# Shaping a nanobody against an archaeal protein

The target is a C-glycoside deglycosidase beta subunit domain-containing protein from Archaea.

Target sequence: MVSVPSFILKKLYVKNSLKNIEGGYRLELKNTLAEATVISPVKLNVDGREIDPKIITVDNGKEKITSGEISQSKPVKFVVGSSIFIEVKDKPLQQGQHKIDIRAGSKEFGELSFSIQDNVQ

Starting nanobody, numbered sequentially along the chain: EVQLVESGGGLVQPGRSLTLSCAASGFTVRTSAMGWYRQAPGKQRELVAAIYGEDIEYADSVKGRFTISRDNAKNSIYLQMNSLRPEDTALYYCARIIVTEDPPLIFVWGQGTQVTVSS

Every structure and binding outcome here comes from computation, and none is measured.

## Around target F7 and L33

Problem: Round 1 changes the binder's D to F at position 55. How does the variant stack up against the starting design?

Solution: Roughly level in predicted binding. This CDR2 residue rests against target F7 both as an aspartate and as a phenylalanine. Pairing one aromatic ring with another brings no evident benefit, and D55 stays.

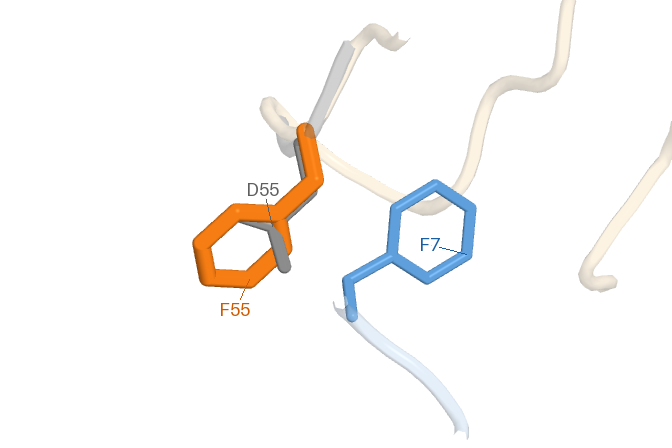
D to F at position 55 beside target F7, with the old side chain gray, the new one orange and the target's residues blue. The close-ups each come from a single predicted structure, whose polar contacts are dashed; the text counts only contacts that most of the models share.

Problem: How does L to I at position 105, in CDR3, alter the interaction?

Solution: The predicted interaction is diminished. Binder L105 touches target V4 and shares a backbone hydrogen bond with target L33. Isoleucine keeps V4 and adds target A34, but loses the bond, perhaps because branching close to the main chain shifts the loop. Leucine is kept.

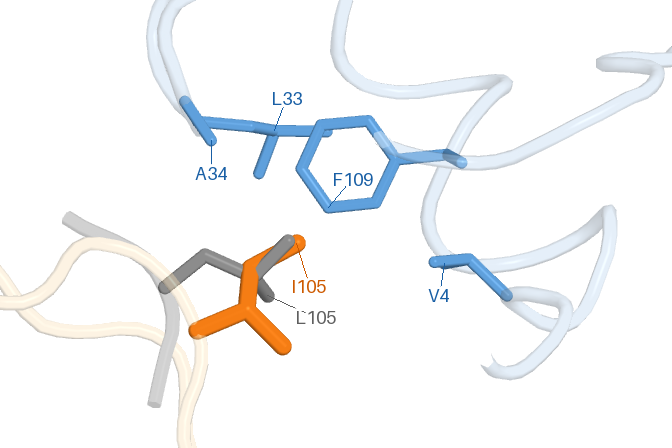
L to I at position 105, with target V4, L33, A34 and F109.

Problem: Is A to W at position 50, together with P to V at position 104, an upgrade or a downgrade?

Solution: A large predicted downgrade. Binder A50 lies against target P5 and F7, and binder P104 against target A34, whereas the variant cannot be placed reliably. Tryptophan may be too bulky for alanine's space, though this round cannot separate the replacements.

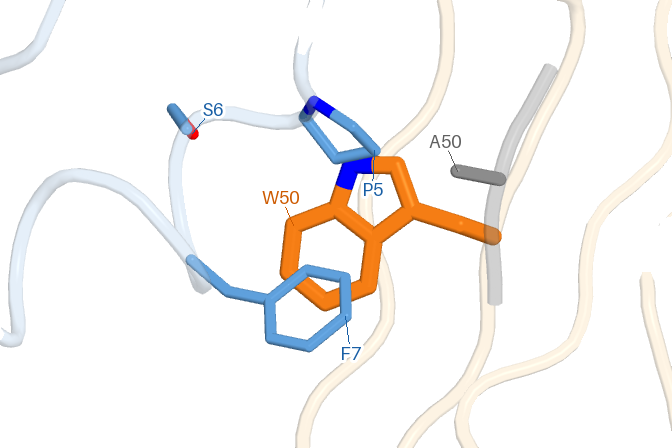
A to W at position 50, with target P5, S6 and F7.

Problem: What verdict describes the effect of E to K at position 57 with I to Q at position 97?

Solution: Decline, and the predicted fall is steep. Binder E57 hydrogen-bonds to target S6 and the backbone of S6 and F7, while binder I97 covers target P5 and I8. The variant has no dependable bound structure. Reversing the charge or making a hydrophobic contact polar could each be responsible.

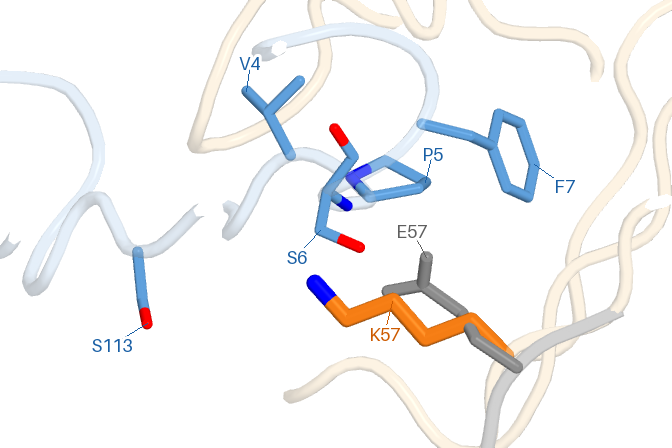
E to K at position 57, laid onto the earlier design's pose, with target V4, P5, S6, F7 and S113.

Problem: Where does L to Y at position 105 stand against the best design so far?

Solution: Far behind it, by prediction. Leucine fits beside target V4 and L33, but tyrosine leaves the binding arrangement uncertain. Its long, rigid ring and polar tip may suit this hydrophobic spot poorly.

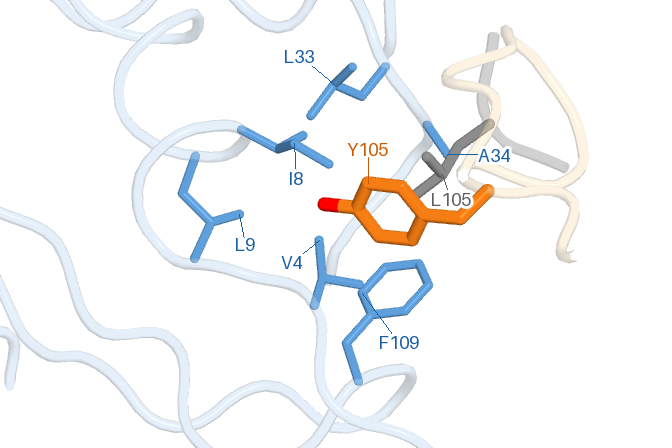
L to Y at position 105, with target V4, I8, L9, L33, A34 and F109.

Problem: What does I to T at position 97 do to the interaction?

Solution: The modelled interaction is greatly diminished. This CDR3 residue still reaches target I8 but lets go of target P5, and binder L105 loses its backbone bond to target L33. Threonine is smaller and more polar, so isoleucine's hydrophobic bulk probably both covers the target and steadies the loop.

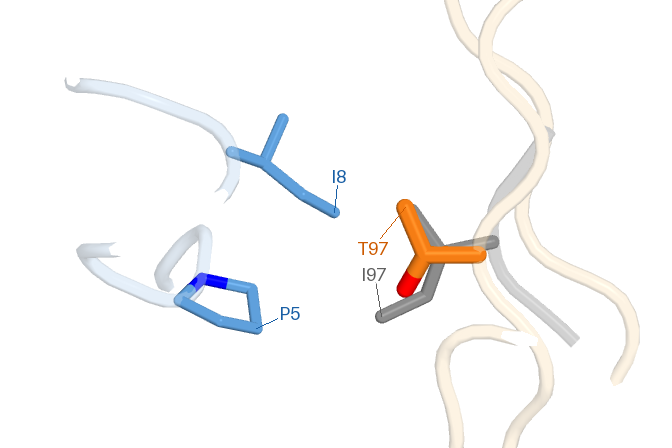
I to T at position 97, with target P5 and I8.

Problem: Taken alone, is E to K at position 57 an upgrade or a downgrade?

Solution: A downgrade in computed binding. Lysine still touches target F7, but the contacts with target P5 and S6 vanish, along with glutamate's hydrogen bonds. A carboxylate can accept bonds from backbone amides and a serine hydroxyl. Lysine's charged amine cannot, which likely explains the loss.

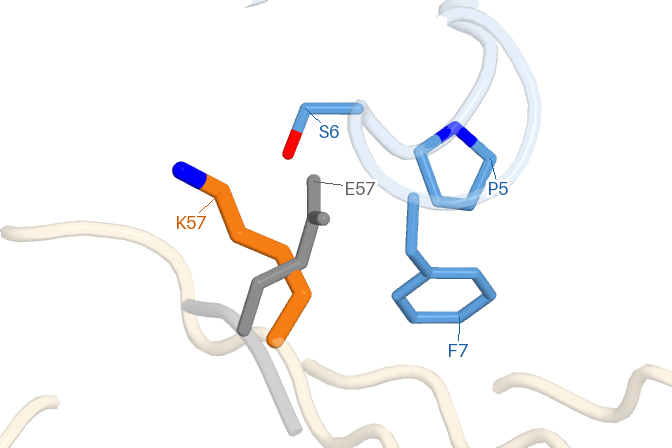
E to K at position 57, with target P5, S6 and F7.

Problem: What follows from A to R at position 50?

Solution: Decline, predicted to be severe. Alanine's methyl group tucks against target P5 and F7, while the arginine variant finds no convincing placement. A long, charged side chain probably has no room here. The starting design remains the best design so far.

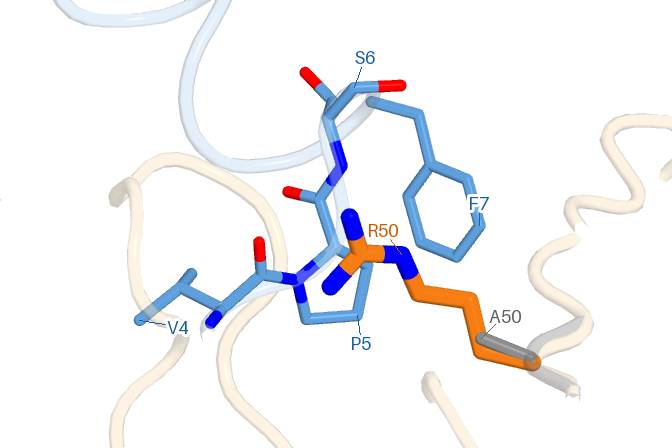
A to R at position 50, laid onto the earlier design's pose, with target V4, P5, S6 and F7.

Problem: Round 9 combines Y to L at position 52 with D to R at position 102. How does it stack up?

Solution: Ahead in predicted binding, so both replacements are carried forward. Leucine meets target F7 as tyrosine does, and binder position 102 makes no lasting target contact with either charge. Nearby, binder P103 takes over from V99 against target L33. Leucine may fit the ring better, or arginine may reshape CDR3, but neither can be credited alone.

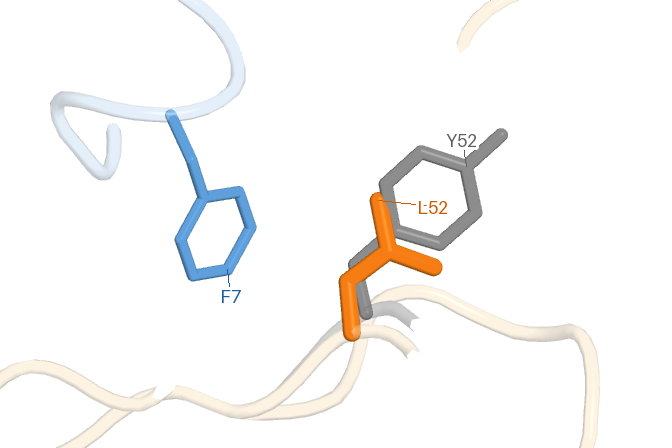
Y to L at position 52, with target F7.

## CDR3 and the edge of CDR2

Problem: In this updated design, how does L to F at position 105 alter the interaction?

Solution: It is sharply diminished in the prediction. Phenylalanine keeps target V4 and, along with binder P104, reaches target F109, but gives up the contact and backbone bond with target L33. Binder L47 also loses its backbone bond to target S3, binder I97 leaves target I8, and binder V99 leaves target K11. Such scattered losses suggest that the ring displaces the binder.

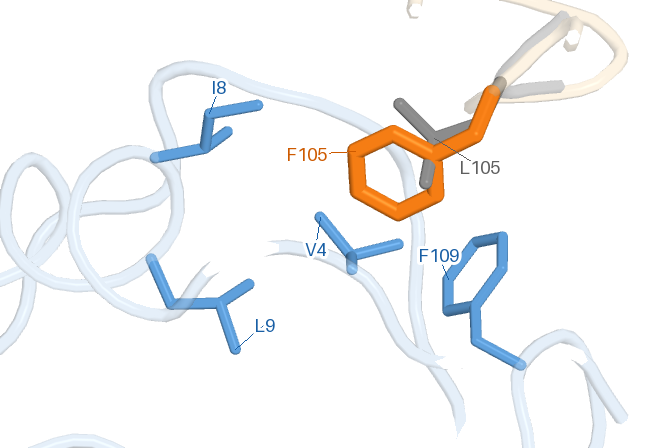
L to F at position 105, with the old binder laid onto the new pose, beside target V4, I8, L9 and F109.

Problem: Is D to E at position 55 an upgrade or a downgrade?

Solution: Neither; it is a predicted sideways move. The longer acid still leans on target F7, and the bond from binder L47 to target S3 disappears without evident cost. D55 stays, at a position that seems tolerant.

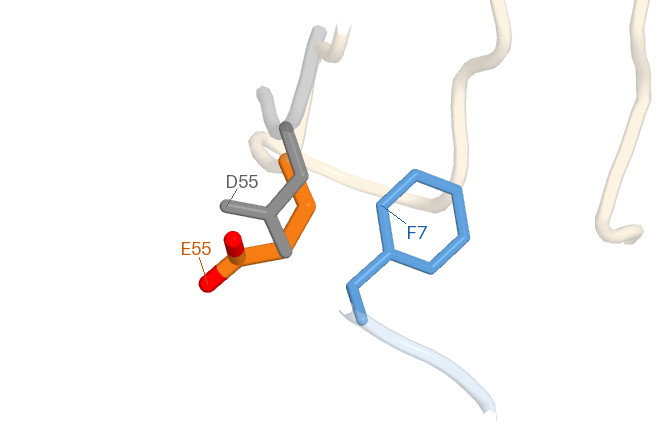
D to E at position 55, with target F7.

Problem: Which word sums up P to T at position 104?

Solution: Improvement, by prediction, and T104 is kept. Proline here only grazes target L33 and A34, whereas threonine forms a backbone-to-backbone hydrogen bond with L33. Proline lacks an amide hydrogen, so supplying one is a plausible source of the gain. Binder V99 regains target L33 while leaving target I8 and K11, binder L105 reaches target F109, and binder L47 loses its bond to target S3.

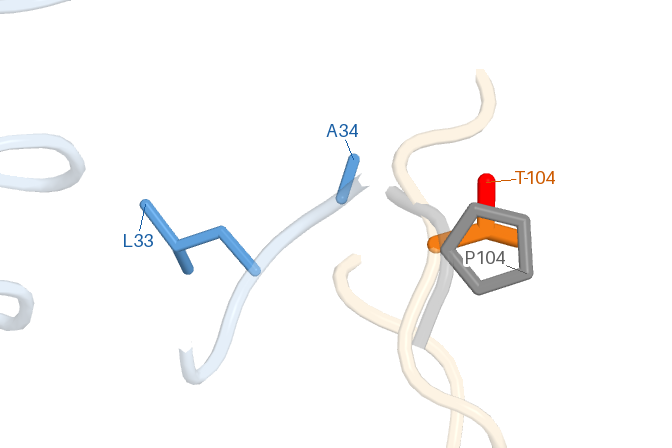
P to T at position 104, with target L33 and A34.

## Target V2 and the other hydrophobic contacts

Problem: How does F to V at position 107 compare with the best design so far?

Solution: It is predicted to fall far behind. Binder F107 lies against target V2, while valine holds no stable contact, and binder L105 also slips off target A34. Valine is hydrophobic but apparently too short to span the gap.

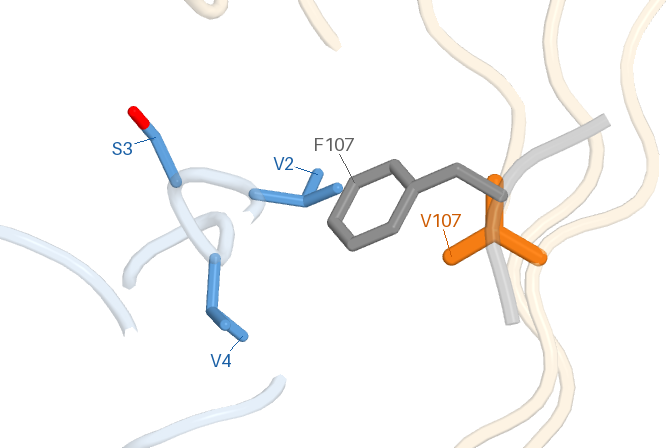
F to V at position 107, with target V2, S3 and V4.

Problem: How does T to Y at position 104 change the interaction?

Solution: The computed interaction is diminished. Tyrosine reaches target V80, but the backbone bond to target L33 goes, as does binder P103's contact with that residue. Tyrosine has an amide hydrogen too, so having one is not enough: the large ring may pull the loop out of alignment.

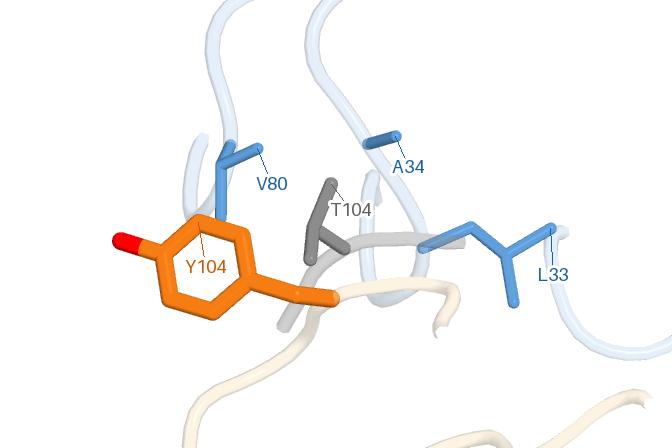
T to Y at position 104, with target L33, A34 and V80.

Problem: Is F to I at position 107 an upgrade or a downgrade?

Solution: A predicted downgrade, though milder than with valine. Isoleucine preserves the contact with target V2, so a lost partner does not explain the result. The order of phenylalanine, isoleucine and valine suggests that a broader hydrophobic surface helps.

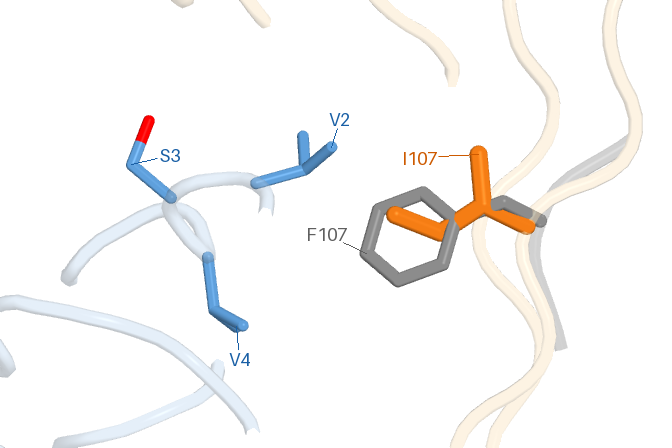
F to I at position 107, with target V2, S3 and V4.

Problem: What comes of A to M at position 50 plus L to Y at position 105?

Solution: Decline, by a wide predicted margin. Binder A50 sits against target P5 and F7, and binder L105 against target V4, A34 and F109. The variant's contacts are too uncertain to read. Both replacements add bulk, and tyrosine alone fares badly in round 5, so methionine's share is unknown.

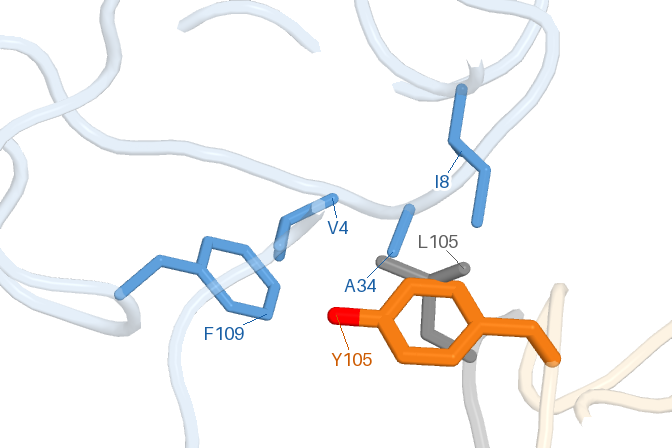
L to Y at position 105, with target V4, I8, A34 and F109.

Problem: How does L to I at position 52 stack up against the best design so far?

Solution: Behind it in modelled binding. Either isomer touches target F7, but with isoleucine, binder D55 no longer does. Moving the branch toward the backbone may disturb how CDR2 settles around the ring. L52 stays.

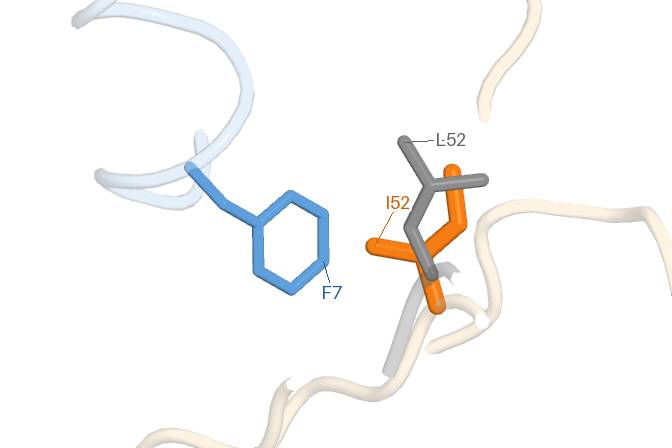
L to I at position 52, with target F7.

Problem: With binder L52, R102 and T104 in place, how does L to I at position 105 alter the interaction?

Solution: The predicted interaction is enhanced, and I105 is kept. Isoleucine retains target V4, A34 and F109 and adds target L33. In round 2, the same replacement costs a backbone bond to L33. Now binder T104 supplies such a bond, which may free position 105 to contribute through side-chain fit alone.

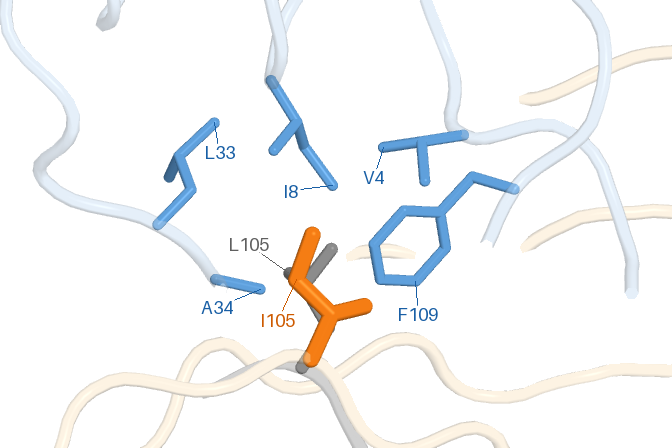
L to I at position 105, with target V4, I8, L33, A34 and F109.

## The whole interface

The best design overall carries Y to L at position 52, D to R at position 102, P to T at position 104 and L to I at position 105. It is predicted to bind far better than the start, and its interface is modelled with confidence.

Final sequence: EVQLVESGGGLVQPGRSLTLSCAASGFTVRTSAMGWYRQAPGKQRELVAAILGEDIEYADSVKGRFTISRDNAKNSIYLQMNSLRPEDTALYYCARIIVTERPTIIFVWGQGTQVTVSS

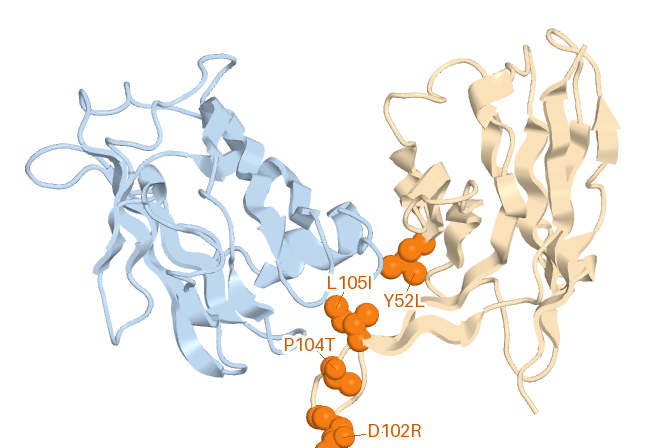
The final complex, with the target pale blue, the binder pale orange and the side chains that differ from the start as orange spheres.

The predictions favor a binder that covers the target's N-terminal stretch with closely fitted side chains. Target V2 is met by the binder's aromatic Y37, F107 and W109, and smaller residues at 107 do worse. Target P5 and F7 suit a small alanine at binder position 50, while hydrophobic I97 spans target P5 and I8. Binder E57 provides hydrogen bonds to target S6 and F7. Beside that ring, leucine is preferred to isoleucine at binder position 52, and position 55 accepts D, E or F.

At the target's loop around L33, the predictions favor a backbone hydrogen bond from the binder's threonine at 104, next to a branched aliphatic residue at 105. The better isomer there depends on the rest of the design, so a rejected replacement can deserve another try once its neighbors change. They weigh against aromatic rings at 105, tyrosine at 104, lysine at 57, a small polar residue at 97, and arginine, probably along with other bulky residues, at 50.